# Antibody variants against a RelE/ParE family toxin

The target was a type II toxin-antitoxin system RelE/ParE family toxin from Mammaliicoccus sciuri.

Target sequence: MRVYIEIVNKDLEKIRKSNSSTRNSVFGHISYLEGAGTEVRRPKADKVEKDIWELRPKKYRILYTYINNEAYLLVVFKKSGNKIPTKELELARKRLETLK

Starting antibody Fv, numbered sequentially along each chain: VH: EVQLQQSGPELVQPGASVKISCKTSGYTFKLHANHWVKQSHGKSLEWIGGILQLFNRVSYKQSFKDKATLTVDKSSSTAYMELNSLTSEDSAVYYCATISFLYWGQGTLVTVSA VL: DILLTQSPAILSVSPGERVSFSCRASQSVFSFLHWFQQRINGSPRLLIEYAYKLRSGIPSRFSGSGSGTDFTLTINSVESEDIADYYCQQDFSPPLTFGSGTKLEIK

Computed backbone of the complex, before any changes:
Amino acid sequence: MRVYIEIVNKDLEKIRKSNSSTRNSVFGHISYLEGAGTEVRRPKADKVEKDIWELRPKKYRILYTYINNEAYLLVVFKKSGNKIPTKELELARKRLETLK
Amino acid sequence: EVQLQQSGPELVQPGASVKISCKTSGYTFKLHANHWVKQSHGKSLEWIGGILQLFNRVSYKQSFKDKATLTVDKSSSTAYMELNSLTSEDSAVYYCATISFLYWGQGTLVTVSA
Amino acid sequence: DILLTQSPAILSVSPGERVSFSCRASQSVFSFLHWFQQRINGSPRLLIEYAYKLRSGIPSRFSGSGSGTDFTLTINSVESEDIADYYCQQDFSPPLTFGSGTKLEIK
């Protein structure tokens, strides 16, 4: 499945400069999404709400959606707890609506 | 059928500017970035930049930041690249591409005469 | 910038032979490496995405393999229409970069 990362490129630039363990986990999860498509599973990915999914790498979370059997990364944020901050989820919803 | 139709060849003087168009059809324009690639004669492909205007995302290779300006017109589904202050080193074929380089324009030859 | 080094610069083979193109990245690009064909006077054509995924409409004699830093494009049985330049390209990290290319010649 093709994964579109352009919306979150600036956030990913920060991660590309991070330590190798974190960088490998984040980009490894993006590669996992590319290979698994809609067949993603816990603990690597999970559904958050209708049309919003998450990838669960080390130290970060990536919110994404499926449109026309392709994946679009919407938000990348540093994990600070077990819940997705309301701010990040609202941003994902806004970006999703803009794509629709 | 996805199509990217570029504007025709340009013969220009040093110091001039040129604006190349890339008219697209057959896909949802707003969903995908529009990329531009330079190919000098006998040389490899060089990414210039990409634009996803819907999210105000514009990215340039550093060497092109002061050379190229990328814009789009959503109403006509057309991407544009303007090259300024042209020199002989800017003589090349320029391609537009979209959907992560799945579809390419036919190329636009720019020749900067001495 | 991520440097993509392609080798060899020129491959000269007979029809029906198996040929392999090498691409090495200066740092890991994971699976974000893609292969393009460019025939003379033509635009680049995407053959393989994400190291190994054959694009729709591309002949099954083309295949890709590798991950991280070392990648290979293979044509299982070369045909005369395969005369072209072949490029690898990464979109792991901006600036996006292409390899220097490998020219395929048919004897």

All structures and changes in binding were predicted by computation, and none was confirmed by measurement.

## Heavy-chain I99L

Heavy-chain I99, in CDR-H3, only grazed target R2 and Y4. Relative to the starting design, which served as the first reference, the predicted effect of leucine was to reduce binding.

Leucine made the same marginal contacts. Elsewhere, heavy-chain H32 gained target Y72, while heavy-chain F55 lost target T98 and L99, so the altered branching may have acted indirectly, through neighbouring loops.

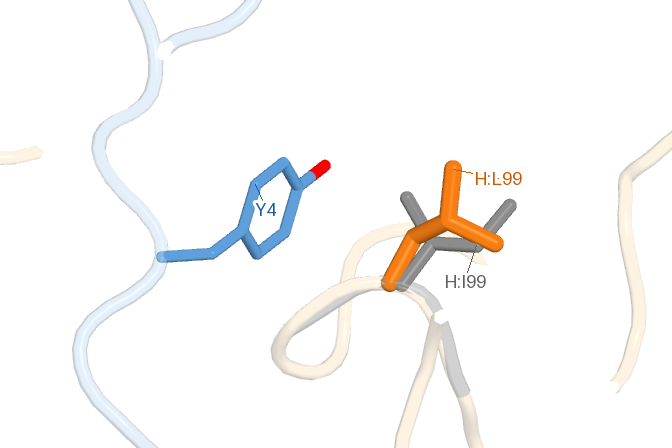
Heavy-chain I99L beside target Y4, with the old side chain gray, the new one orange and the target blue. In every panel, a dashed line is a polar contact in that particular model; the text counts only contacts that most of the models share.

## Light-chain F32Y

Light-chain F32, in CDR-L1, rested against target F27 and I30. Judged against the reference, the tyrosine variant's predicted hold was far looser.

No reliable pose emerged. The added hydroxyl may have crowded this nonpolar patch or been buried without a partner.

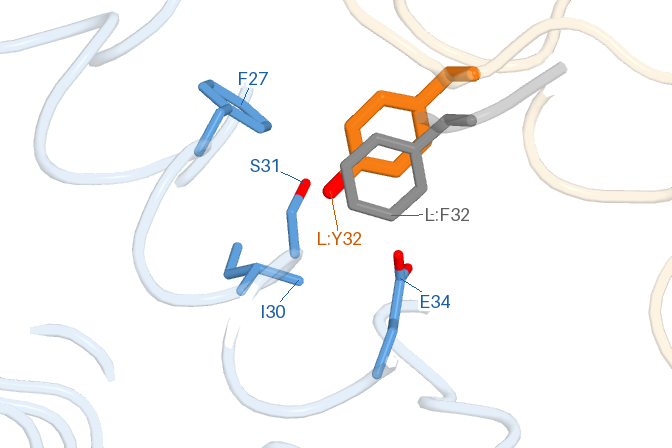
Light-chain F32Y with target F27, I30, S31 and E34.

## Light-chain F30Y

Light-chain F30, also in CDR-L1, lay against target N24 and F27. Tyrosine here was predicted to strengthen binding, and the variant became the reference.

The ring kept both contacts, reached target R23, and formed hydrogen bonds with R23 and N24. The same substitution thus fared oppositely two positions apart, probably because here the hydroxyl found polar partners.

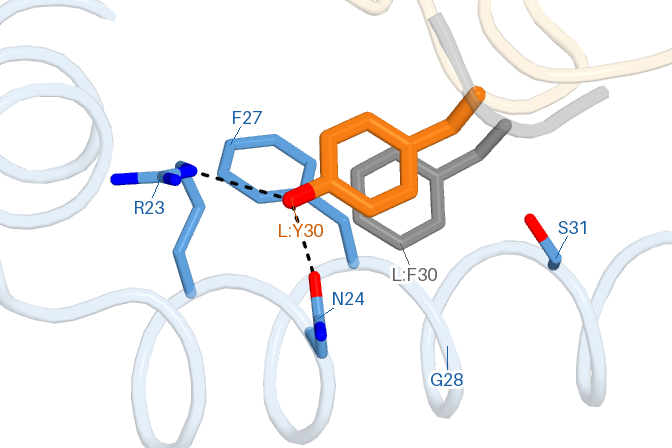
Light-chain F30Y with target R23, N24 and F27.

## Light-chain E49Q + F92Y

Light-chain E49, in the framework, formed a salt bridge with target R2. Light-chain F92, in CDR-L3, touched target R16 and F27, its backbone hydrogen-bonded to R16. Modelled with the target, the double variant appeared to be a stronger binder, and both mutations were carried forward.

Q49 still touched target R2 without the salt bridge, Y92 kept the old contacts, and heavy-chain S100 drew away from R2. These contacts did not explain the gain, and neither mutation could be credited alone.

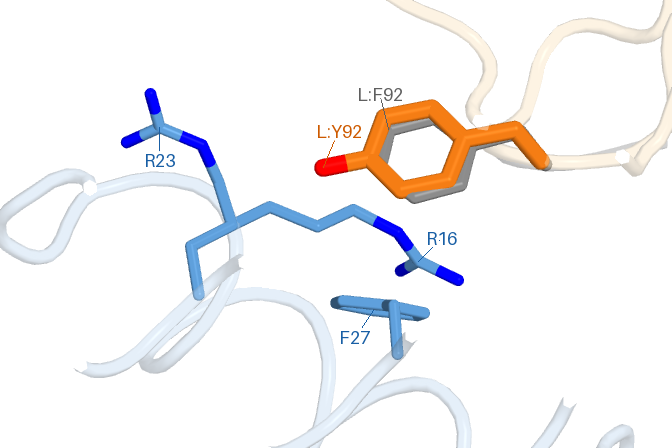
Light-chain F92Y with target R16, R23 and F27.

## Heavy-chain I99T + light-chain Y92D

In the reference, heavy-chain I99 now leaned on target R2, and light-chain Y92 on target R16 and F27. The computed effect of the pair was to reduce binding greatly.

The complex could not be modelled with confidence. Aspartate might seem a natural partner for arginine, but it offers none of a ring's broad surface. That loss was a plausible cause, though threonine may have contributed.

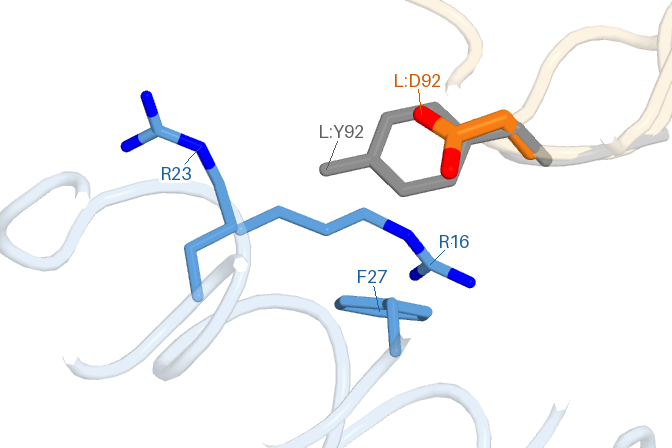
Light-chain Y92D laid onto the reference pose, with target R16, R23 and F27.

## Light-chain P94E

Light-chain P94, in CDR-L3, lay just within reach of target N9 and R16. Compared with the reference, the glutamate variant's modelled hold was looser.

Glutamate did gain a hydrogen bond to target N9. That bond perhaps failed to repay the cost of desolvating a charge or losing proline's restraint on the loop.

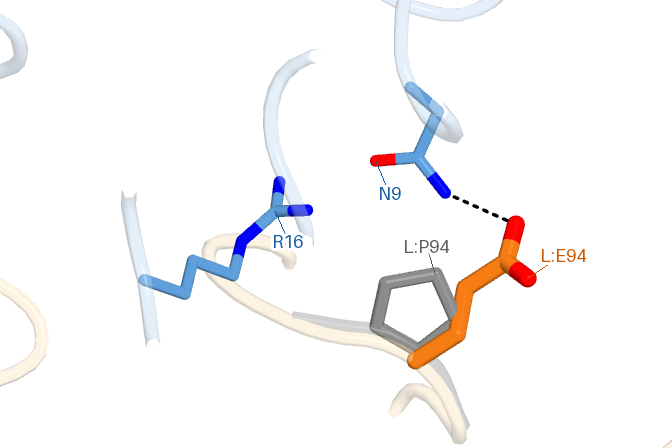
Light-chain P94E with target N9 and R16.

## Heavy-chain F29I + I99T + S100H

Heavy-chain F29, in CDR-H1, had no consistent target contact. In CDR-H3, I99 touched target R2, and S100 skimmed target R2 and Y4. Together the mutations left predicted binding about as it was, and they were not adopted.

I29 met target Y72, T99 met Y4, and H100 met R2 and Y4. Heavy-chain K30 and L31 also gained contacts, but heavy-chain H32 lost target Y4 and heavy-chain F55 lost target T98 and L99. Gains and losses may have cancelled.

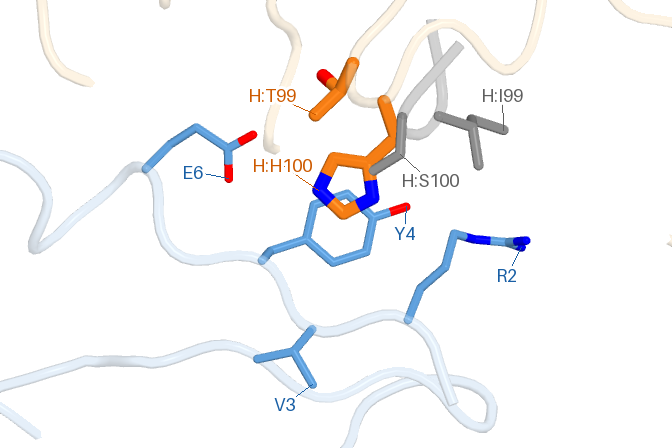
Heavy-chain S100H + I99T with target R2, V3, Y4 and E6.

## Heavy-chain S100Q

Heavy-chain S100 scarcely reached target R2 and Y4. In the modelled complex, the glutamine variant seemed a weaker binder than the reference.

Glutamine lay against both residues and hydrogen-bonded to the backbone of target V3, so the contacts did not account for the decline. Immobilizing a flexible polar chain may have cost more than it returned.

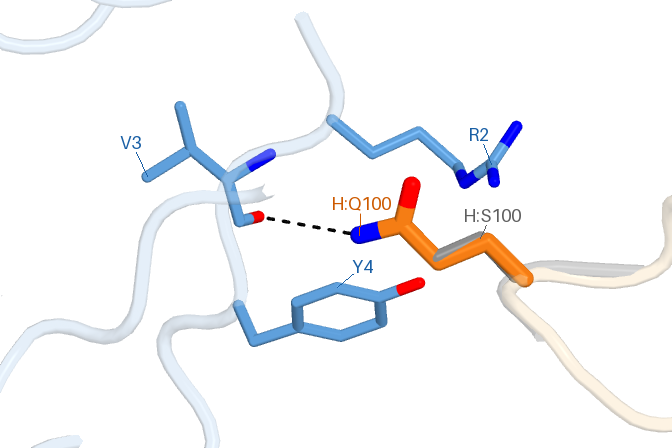
Heavy-chain S100Q with target R2, V3 and Y4.

## Heavy-chain R57I + S100H + light-chain S31N

Heavy-chain R57, in CDR-H2, hydrogen-bonded to the backbone of target I7 but sat near the like charge of target R95. Heavy-chain S100 grazed target R2 and Y4, and light-chain S31, in CDR-L1, hydrogen-bonded to target S31. The predicted effect of the three mutations was to improve binding, and this variant became the reference.

I57 only brushed target E6 and I7, H100 settled against target R2 and Y4, and N31 bonded to both target S31 and E34. Heavy-chain L31 exchanged packing against target Y72 for a backbone hydrogen bond, while light-chain F32 lost target F27. Relief of repulsion, fuller packing and the added bonding could each have helped, but none was isolated.

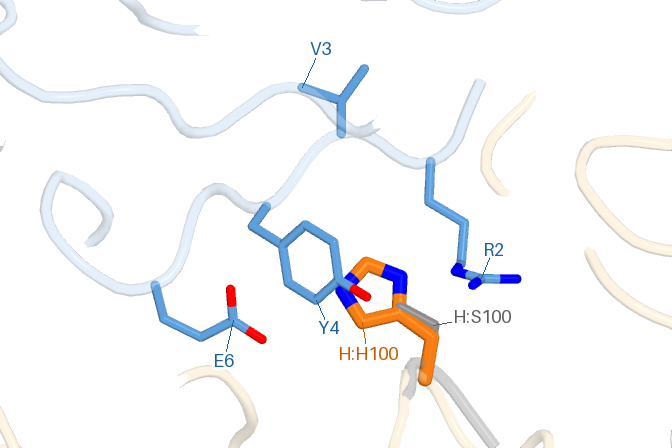
Heavy-chain S100H with target R2, V3, Y4 and E6.

## Heavy-chain H32L

Heavy-chain H32, in CDR-H1, lay against target Y4 and hydrogen-bonded to it. Set against the new reference, the leucine variant's predicted hold was much looser.

The pose shifted, bringing L32 to target E34. Heavy-chain L31 lost target Y72 and L99, and heavy-chain L54 lost target T98. Histidine's polar ring probably helped set the antibody's orientation in a way leucine could not.

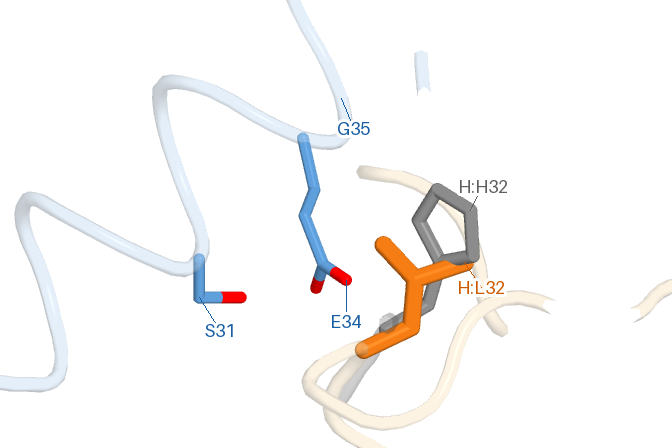
Heavy-chain H32L, with the old binder laid onto the new pose, beside target S31, E34 and G35.

## Heavy-chain F55E + H100L

Heavy-chain F55, in CDR-H2, nestled among target I7, R95, T98 and L99, while heavy-chain H100 touched target R2 and Y4. The two mutations were predicted to weaken binding sharply.

L100 kept histidine's partners, but E55 retained only a glancing contact with target R95. Losing the ring from a largely nonpolar site was the likelier cause, although the mutations were not tested separately.

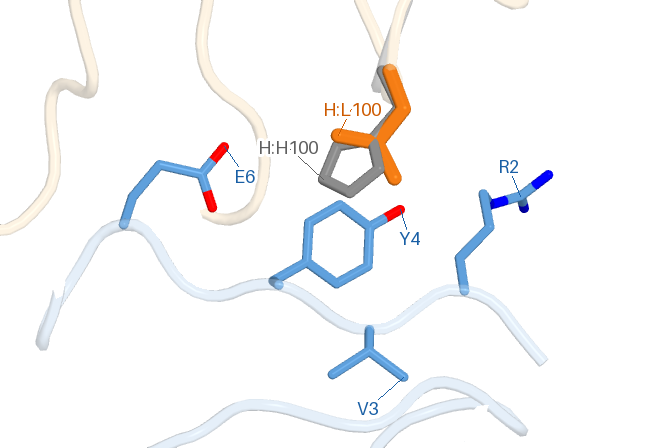
Heavy-chain H100L with target R2, V3, Y4 and E6.

## Heavy-chain L54W

Heavy-chain L54, in CDR-H2, rested on target T98 and L99. When modelled, the tryptophan variant appeared to be a far weaker binder than the reference.

Its placement on the target was uncertain. The indole was probably too large for the space that leucine had occupied.

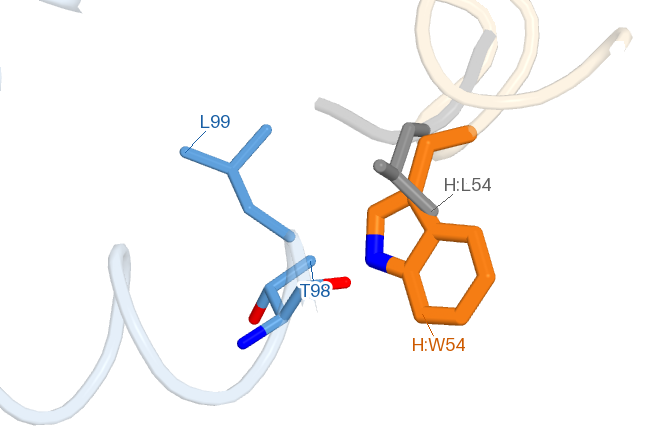
Heavy-chain L54W laid onto the reference pose, with target T98 and L99.

## Heavy-chain F55Y + light-chain S93I

Heavy-chain F55 contacted target I7, R95, T98 and L99, and light-chain S93, in CDR-L3, touched target R16. Relative to the reference, the computed effect was to reduce binding greatly.

Both new residues kept those contacts, and Y55 added a hydrogen bond to the backbone of target R95. Light-chain Y30 gained a bond to target R23, and light-chain F32 regained target F27. The contacts left the result unexplained; burying the hydroxyl or fitting in isoleucine may have been costly.

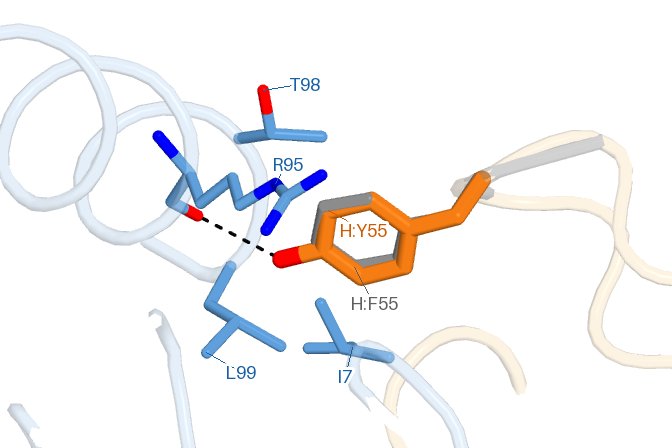
Heavy-chain F55Y with target I7, R95, T98 and L99.

## Light-chain N31Q + Y50F + S93Y

Light-chain N31 hydrogen-bonded to target S31 and E34, and light-chain S93 touched target R16. Light-chain Y50, in CDR-L2, lay against target R2 and E34 and bonded to the backbone of V3. Judged against the reference, the triple variant's expected hold was far looser.

No dependable pose was found. Phenylalanine removed a hydrogen-bonding hydroxyl, while the other mutations added length or bulk, and any of these could have spoiled the fit.

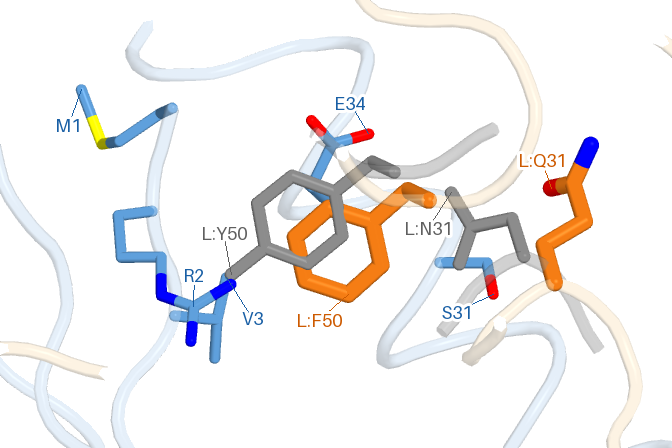
Light-chain Y50F + N31Q with target R2, V3, S31 and E34.

## Heavy-chain F55S + light-chain Y30I

Heavy-chain F55 sat among target I7, R95, T98 and L99. Light-chain Y30 covered target R23, N24 and F27 and hydrogen-bonded to N24. Replacing both was predicted to weaken binding severely.

The variant could not be placed reliably. Removing two well-packed rings probably sacrificed too much contact surface, though the share of each was unknown.

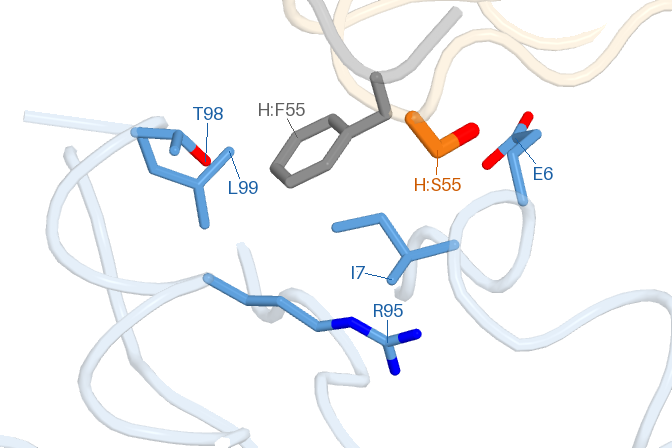
Heavy-chain F55S with target I7, R95, T98 and L99.

## Light-chain Y30L + K53I

Light-chain Y30 lay across target R23, N24 and F27. Light-chain K53, in CDR-L2, engaged target E34 through packing, a salt bridge and a hydrogen bond to its backbone. As modelled, the variant seemed a much weaker binder than the reference.

No trustworthy pose resulted. Aliphatic side chains could supply neither tyrosine's hydroxyl nor lysine's charge, and either loss may have mattered.

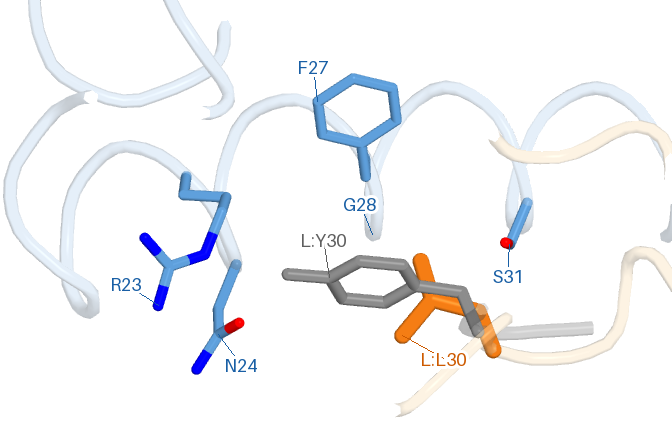
Light-chain Y30L with target R23, N24 and F27.

## Heavy-chain L54I

Heavy-chain L54 touched target T98 and L99. Isoleucine did essentially nothing to predicted binding, and the reference was retained.

I54 kept both contacts, and heavy-chain L31 gained target I67. Taken with the tryptophan variant, this suggested that size mattered more here than branching.

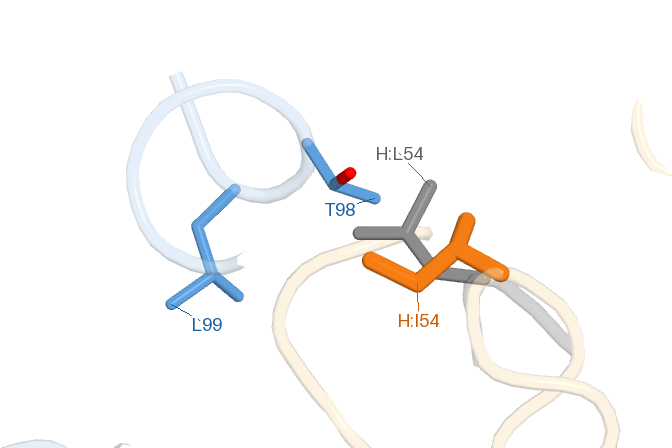
Heavy-chain L54I with target T98 and L99.

## The resulting design

The best design combined heavy-chain R57I + S100H with light-chain F30Y + S31N + E49Q + F92Y. It was predicted to bind far better than the starting antibody, and its interface was modelled with confidence.

Final sequence: VH: EVQLQQSGPELVQPGASVKISCKTSGYTFKLHANHWVKQSHGKSLEWIGGILQLFNIVSYKQSFKDKATLTVDKSSSTAYMELNSLTSEDSAVYYCATIHFLYWGQGTLVTVSA VL: DILLTQSPAILSVSPGERVSFSCRASQSVYNFLHWFQQRINGSPRLLIQYAYKLRSGIPSRFSGSGSGTDFTLTINSVESEDIADYYCQQDYSPPLTFGSGTKLEIK

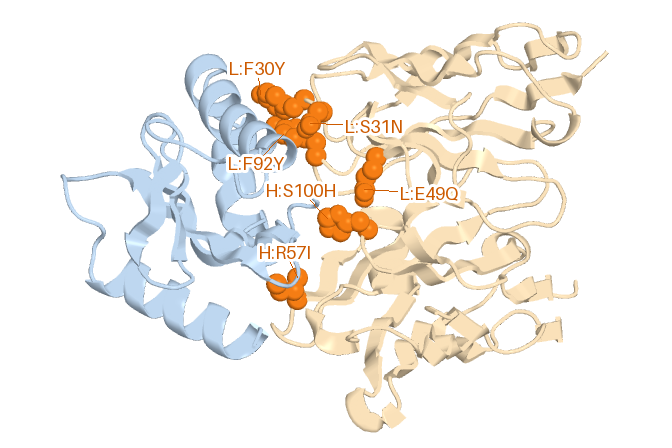
The whole final complex, with the target pale blue, the binder pale orange and the side chains that differ from the start as orange spheres.

## What the predictions favored

On the heavy chain, the predictions favored phenylalanine at 55 against target I7, R95, T98 and L99, with leucine or isoleucine beside it at 54. Histidine at 32 suited target Y4. Histidine at 100, facing target R2 and Y4, and an uncharged residue at 57 were favored only as part of a combination.

On the light chain, they favored aromatic rings around target F27: tyrosine at 30, where polar partners were available, phenylalanine at 32 beside target I30, and a ring at 92 against target R16. Light-chain N31, Y50 and K53 supplied polar and charged groups around target E34, although their separate contributions were unresolved. The salt bridge from light-chain 49 to target R2 appeared dispensable.

The predictions disfavored tryptophan at heavy-chain 54, a hydroxyl at light-chain 32, and leucine at heavy-chain 32 or 99. They also went against combinations that removed interface rings or enlarged light-chain S93. An extra hydrogen bond was not enough to recommend a mutation: variants carrying light-chain P94E, heavy-chain S100Q or heavy-chain F55Y all added one, and all were predicted to bind more weakly.